# Mutating a nanobody against Csm2

The target is the CRISPR system Cms protein Csm2 from Halocatena: MTTLTPEQVRKIDNTGERLGKRFAENDVSTSQLRKVFGEIKRAENEFKFEDDTEQAKQTLFLIKPHLAYAAARKEEMQDVKDEISRFMDLVVGDCSDEDMEIFFRIMEATVAYHSYYTEVGVEN

The starting nanobody is: QVQLQESGGGLVQPGGSLRLSCAASGSLDDFYGLGWYRQAPGKQRELVAAIFVGILPRYADSVKGRFTISRDNAKNTVYLQMNSLKPEDTAVYYCTAEGYGSRAEYWGQGTQVTVSS

In silico complex, binder last:
């Protein structure tokens, strides 16, 4: 397991907050994110606990068409599709285990901040 | 309004090294992506190297193992260390920045790198 530096932790937190807040501002619901988060969490379990990085990358790759389908049907999901696909493209190819860990931490922070901003009202 | 200023280009012999710098007028933390593109005469612009969210680097296959992207947040500066340069690396190198959500792209004016004996 890779110990993250203080700078990496700060960047993960900052990035997760920016994305989570923006998704909440765009009226992305918790249920809309839960499906994506559930699949990302499955990939994390494959990576961390099953020690199967290739399966984790395949699981992440297969989320991309689900995001595109959702964005085609729900306008607010377009930003989710664009941003999450960008991050997936960085890690489904040639990347380090540290990059995979960073990706999963950013995704976790994104969901947490989305939930926070949805409840405390970036909008009313 | 973000200004990017490249420096460090020049003439170098094959096998040599150069370090390009790109000073940004604002915080590097404000960008999803920071990187370098290049354009050789008669060719389309191509990605050389990028660093996403300040911690996720990516390289074109043609430069892997020879080029390294890095940054210094205190100086708001992105670097491209170019080693083992080849004539095929001859191009104008552009510093680029990409924002979150807005898809705004910012480009420097470019710096010429020429690899020739």
């Amino acid at each position: 397991m890779t110990t993250l530096t203080p700078e990496q932790v700060r960047k993960i937190d900052n990035t997760g907050e920016r994305l989570g807040k923006r998704f909440a501002e765009n009226d992305v619901s918790t249920s809309q994110l839960r499906k994506v988060f559930g699949e990302i969490k499955r990939a994390e379990n494959e990576f961390k606990f099953e020690d199967d990085t290739e399966q984790a990358k395949q699981t992440l790759f297969l989320i991309k068409p689900h995001l595109a389908y959702a964005a085609a049907r729900k306008e607010e999901m377009q930003d989710v599709k664009d941003e999450i696909s960008r991050f997936m493209d960085l890690v489904v190819g040639d990347c380090s285990d540290e990059d995979m860990e960073i990706f999963f931490r950013i995704m976790e922070a994104t969901v947490a901040y989305h939930s926070y901003y949805t409840e405390v009202g970036v909008e009313n | 309004q973000v200004q990017l200023q490249e420096s460090g280009g020049g003439l170098v012999q094959p096998g040599g090294s150069l370090r390009l710098s790109c000073a940004a007028s604002g915080s590097l933390d404000d960008f999803y992506g920071l990187g370098w593109y290049r354009q050789a005469p008669g060719k389309q612009r191509e990605l050389v190297a990028a660093i996403f969210v300040g911690i996720l680097p990516r390289y074109a296959d043609s430069v892997k193992g020879r080029f390294t992207i890095s940054r210094d947040n205190a100086k708001n500066t992105v670097y491209l260390q170019m080693n083992s340069l080849k004539p095929e690396d001859t191009a104008v190198y552009y510093c680029t920045a990409e924002g979150y959500g807005s898809r705004a792209e910012y480009w420097g004016q470019g710096t010429q790198v020429t690899v020739s004996s």

The site is mostly helical. The target's Ile12, Phe87, Leu90, Ile102 and Ile106 offer nonpolar surface, alongside its charged Lys11, Arg18, Glu83, Arg86 and Asp99. Numbering runs sequentially along each chain, without an antibody scheme.

All structures, and all verdicts on whether a mutation helps, hurts or leaves binding alone, are computed rather than measured. Each variant is made from and compared with the current lead, initially the starting nanobody.

## 1. What do Y32V and G54S do together?

The modelled interface deteriorates, and both are dropped. In CDR1, Tyr32 rests against target Arg86 and Phe87, while Gly54 in CDR2 grazes target Lys11. The variant has no reliable pose. Valine may be too short to replace the ring, but neither mutation is tested alone.

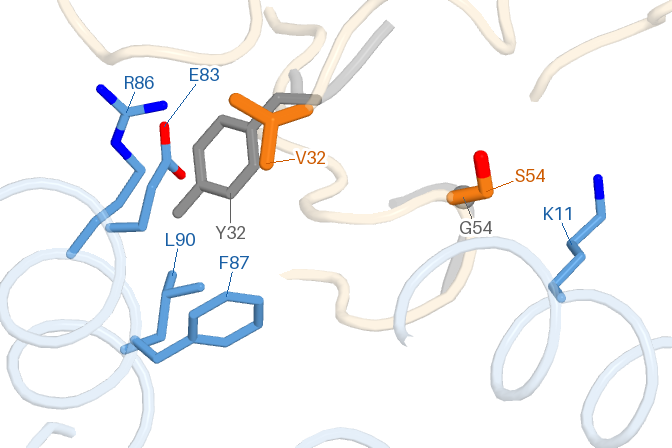
Y32V and G54S near target Lys11, Arg86 and Phe87, with old side chains gray, new ones orange and target residues blue. Throughout, dashed lines are the polar contacts of just the one model drawn; the discussion ignores those that don't recur across predictions.

## 2. How do V53A and E98I fare?

The ranking is essentially unchanged, so the current lead stays. Alanine keeps Val53's contact with target Phe87, whereas isoleucine loses Glu98's salt bridge to target Arg86. That bridge may be dispensable, unless the mutations offset each other.

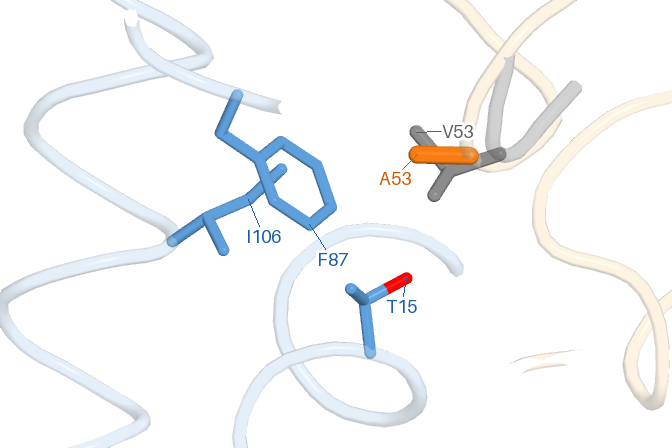
V53A with target Thr15, Phe87 and Ile106.

## 3. What follows from G101I in CDR3?

It is predicted to weaken binding and is discarded. The backbone of Gly101 hydrogen-bonds to target Glu83. With isoleucine, the nanobody cannot be placed confidently, perhaps because a branched side chain hinders that close approach.

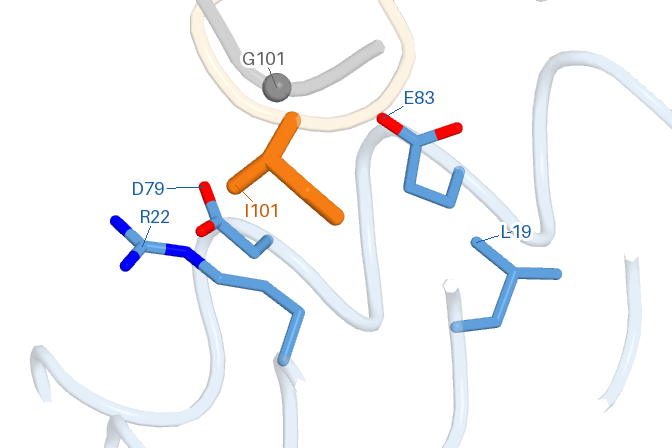
G101I with target Leu19, Arg22, Asp79 and Glu83.

## 4. Where does a variant with R58Y and Y100I rank?

It ranks far lower and is set aside. Arg58 only brushes target Asp89 and Leu90, while Tyr100 lies against target Arg18. Losing an aromatic face beside arginine could be costly, but the new pose is uncertain and either mutation could be responsible.

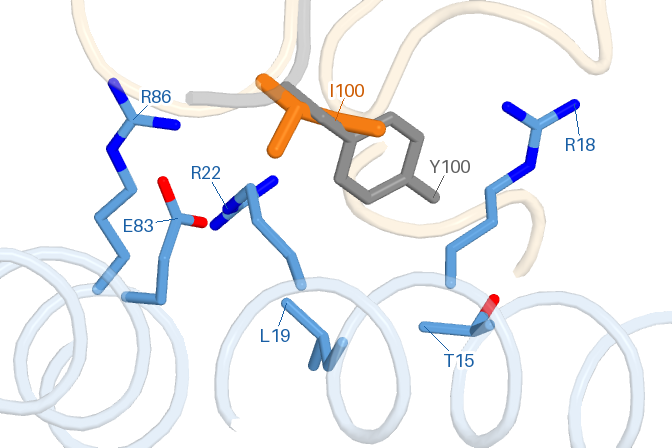
Y100I, overlaid on the earlier pose, with target Arg18, Leu19 and Glu83.

## 5. What is the effect of F52L?

The predicted effect is negative, so Phe52 stays. This CDR2 ring sits against target Leu90, and the variant yields no dependable pose. Leucine is also nonpolar, which suggests that size or shape matters here.

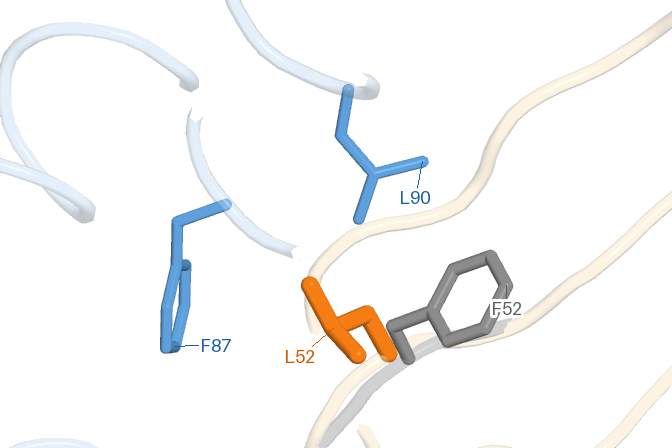
F52L with target Phe87 and Leu90.

## 6. What happens with D30E and L56V?

The modelled interface deteriorates sharply, and neither is kept. Asp30 forms a salt bridge with target Arg18, and Leu56 touches target Leu90, Asp99 and Ile102. Both mutations preserve chemistry while altering reach, but with no trustworthy pose the cause remains open.

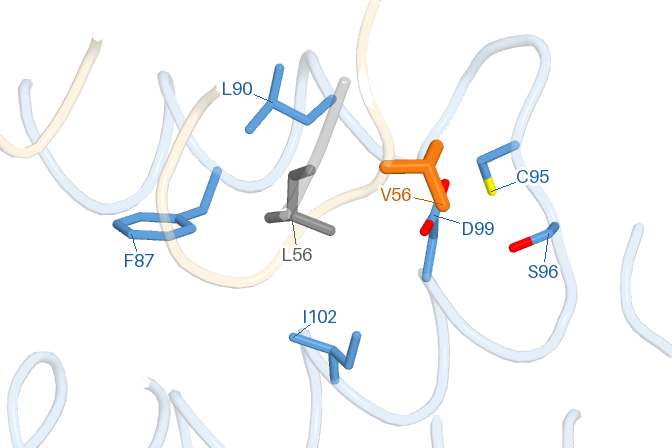
L56V, overlaid on the earlier pose, with target Leu90, Asp99 and Ile102.

## 7. How does L56H compare?

It is expected to reduce affinity and is dropped. No convincing pose emerges. Histidine's polar ring plausibly suits target Leu90 and Ile102 less well than leucine's hydrocarbon does.

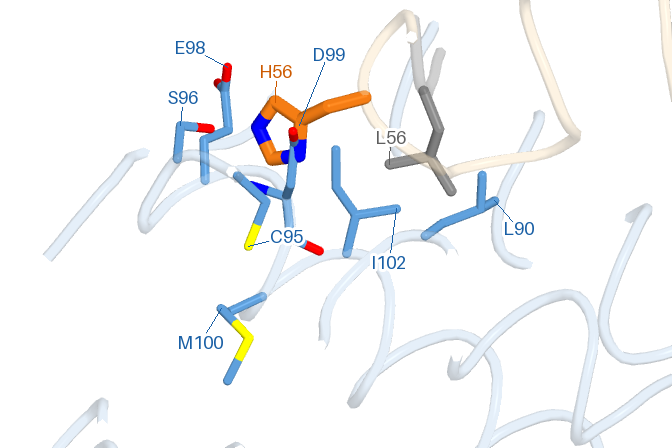
L56H, overlaid on the earlier pose, with target Leu90, Asp99 and Ile102.

## 8. What does L56I do?

It is predicted to strengthen binding, and this variant becomes the current lead. Ile56 retains target Ile102 but loses leucine's contacts with target Leu90 and Asp99. The contacts do not explain the gain, although branching nearer the backbone might favor a useful loop shape.

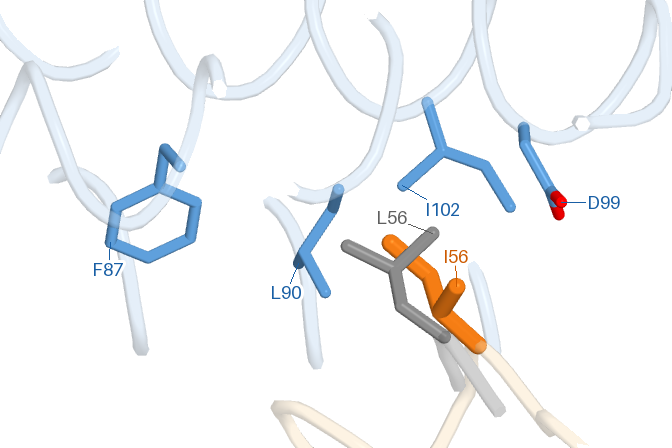
L56I with target Phe87, Leu90, Asp99 and Ile102.

## 9. What comes of pairing P57I with R103G?

The modelled interface improves, and both carry forward. Position 57 has no consistent target contact before or after. Arg103 places a positive charge near target Arg86, which Gly103 merely skims. Relief of repulsion is a plausible cause, though the mutations are not separated. Meanwhile, framework Arg71 loses its salt bridge to target Glu7.

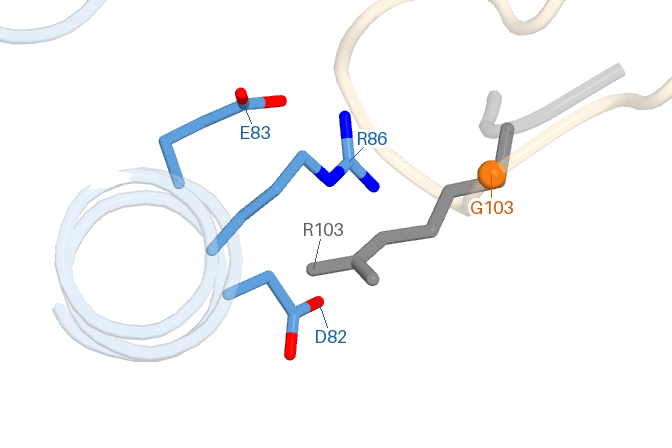
R103G with target Asp82, Glu83 and Arg86.

## 10. Where does I55V rank?

The variant ranks lower, leaving the current lead in place. Both side chains touch target Gln8, Lys11 and Ile102. Valine is a carbon smaller, but the unchanged partners offer no explanation.

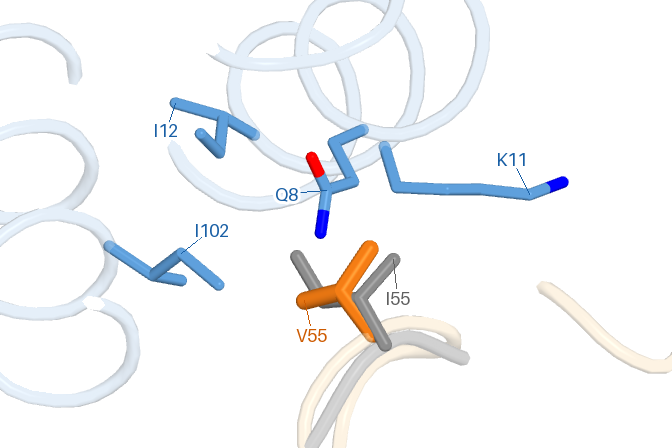
I55V with target Gln8, Lys11, Ile12 and Ile102.

## 11. What if I55V comes with R58K?

The predicted effect is negative, and the pair is dropped. Val55 keeps isoleucine's partners. In the current lead, Arg58 forms a salt bridge to target Asp99 and hydrogen-bonds to the backbone of target Leu90. Lysine preserves both and also reaches the backbone of target Asp94, yet this does not rescue the variant.

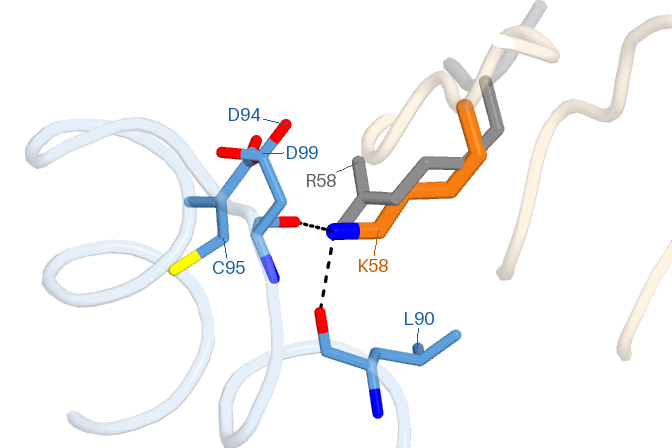
R58K with target Leu90, Asp94, Cys95 and Asp99.

## 12. How do Y32W and F52W fare?

Together they are expected to reduce affinity, so neither stays. Trp52 still meets target Leu90. Trp32 touches target Arg86 and Leu90, but loses tyrosine's contact with target Phe87 and its hydrogen bond to the Arg86 backbone. The larger rings may fit less well, despite a new salt bridge from binder Lys64 to target Asp94.

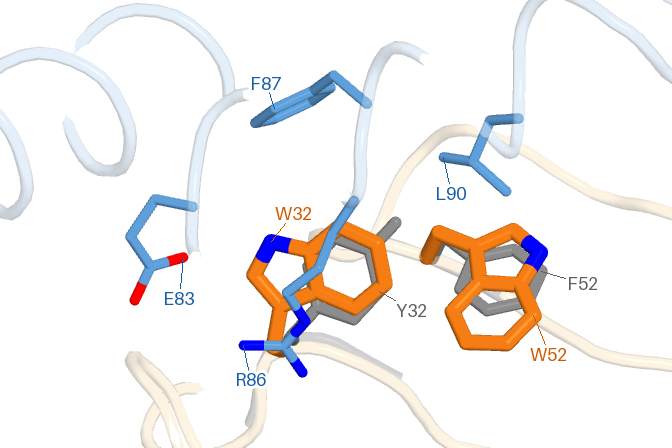
Y32W and F52W with target Arg86, Phe87 and Leu90.

## 13. What results from D30G with I55P?

This variant ranks far lower and is discarded. Glycine removes the carboxylate that pairs with target Arg18, while proline constrains the backbone where Ile55 meets target Gln8, Lys11 and Ile102. Either could be harmful, and the pose is too uncertain to say more.

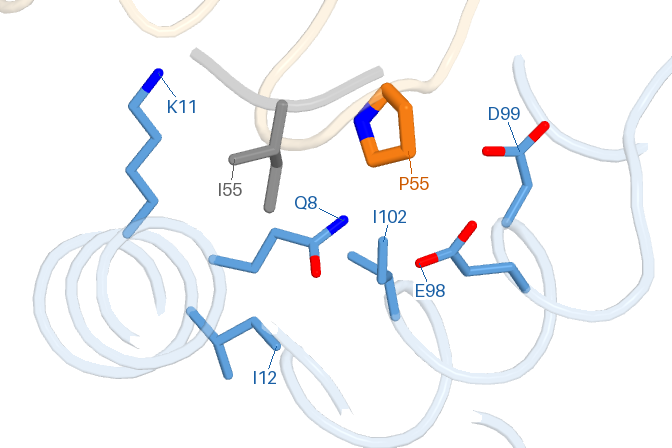
I55P with target Gln8, Lys11, Ile12 and Ile102.

## 14. What is the effect of D29T with I55Q?

The pair is predicted to weaken binding greatly and is not kept. Threonine lacks the charge for Asp29's salt bridge to target Lys11, and glutamine brings a polar amide to a position facing target Ile102. Both are possible causes, but no reliable pose is found.

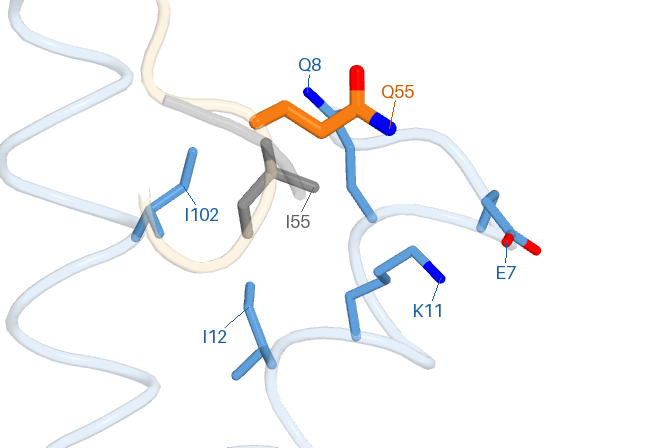
I55Q, overlaid on the earlier pose, with target Gln8, Lys11 and Ile102.

## 15. What happens with G54D and G99R?

The predicted effect is positive, and both join the current lead. Gly54 has no stable partner, whereas Asp54 lies against target Lys11, a complementary charge. Gly99's backbone hydrogen bond to target Arg86 gives way to a glancing contact from Arg99.

Elsewhere, Val53 gains a backbone hydrogen bond to target Thr15, and Ile56 reaches target Phe87 and Leu90. Binder Arg71 no longer sits near the like charge of target Lys11. However, Asp29 loses its bridge to that lysine, and Tyr32 leaves target Leu90. CDR2 may be better seated overall, but neither mutation can be credited alone.

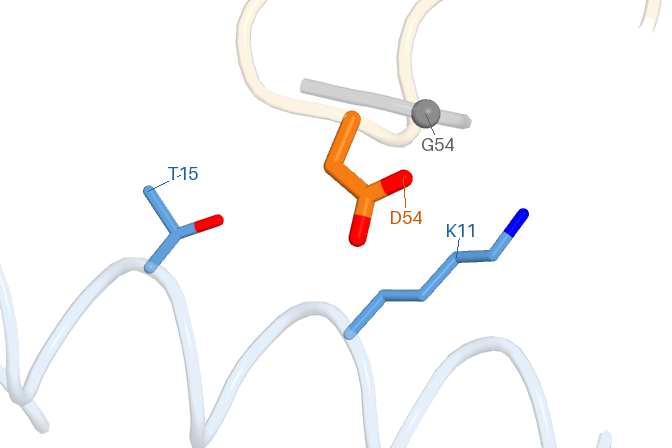
G54D with target Lys11 and Thr15.

## 16. How does I55V fare in the current lead?

It is expected to enhance affinity and is kept. Both side chains touch target Gln8, Lys11, Ile12 and Ile102, so the contacts do not explain the reversal from variant 10. The background now includes Asp54 and Arg99, which may shift the loop enough to suit a smaller residue.

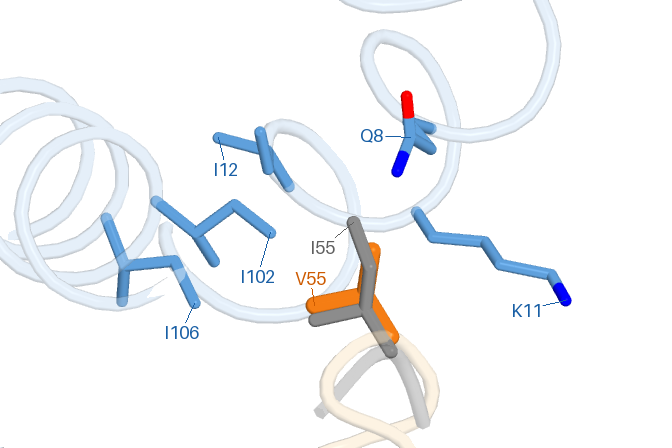
I55V with target Gln8, Lys11, Ile12, Ile102 and Ile106.

## What does this target want from a binder?

The best design carries G54D, I55V, L56I, P57I, G99R and R103G. It ranks far higher than the start, with a confidently predicted interface.

Its sequence is: QVQLQESGGGLVQPGGSLRLSCAASGSLDDFYGLGWYRQAPGKQRELVAAIFVDVIIRYADSVKGRFTISRDNAKNTVYLQMNSLKPEDTAVYYCTAERYGSGAEYWGQGTQVTVSS

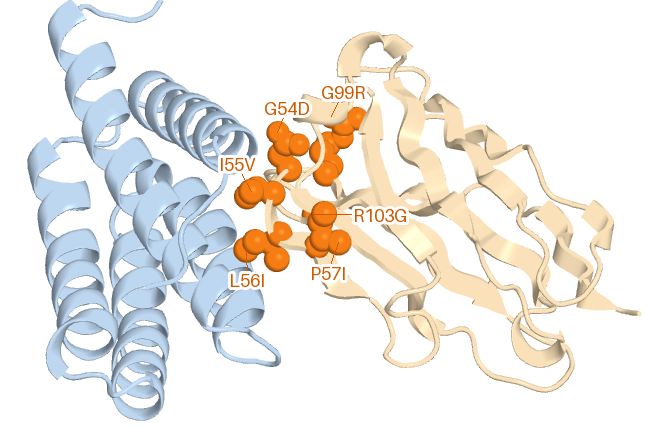
The final complex, with the target pale blue, the binder pale orange and side chains differing from the start as orange spheres.

The predictions favor a largely nonpolar CDR2 covering the target's hydrophobic surface. Phe52 meets target Leu90, Val53 meets target Phe87 and Ile106, Val55 meets target Ile12 and Ile102, and Ile56 spans target Phe87, Leu90 and Ile102. Isoleucine is the preferred residue tried at 56, while the choice of valine or isoleucine at 55 depends on the surrounding sequence.

Complementary charges border this patch. The binder's Asp29, Asp54, Arg58 and Glu98 pair with the target's Arg18, Lys11, Asp99 and Arg86, respectively, although the last pairing may be optional. Tyr32 supplies a ring against target Phe87 and a hydrogen bond to the backbone of target Arg86. Tyr100 covers target Leu19 and Glu83, and the small Gly101 offers backbone hydrogen bonds to target Glu83 and Arg86.

The predictions disfavor leucine at binder position 52, histidine at 56 and isoleucine at 101. Paired mutations warn more tentatively against replacing Tyr32 or Tyr100, altering Asp29 or Asp30, putting proline or glutamine at 55, or keeping a positive charge at 103 beside target Arg86.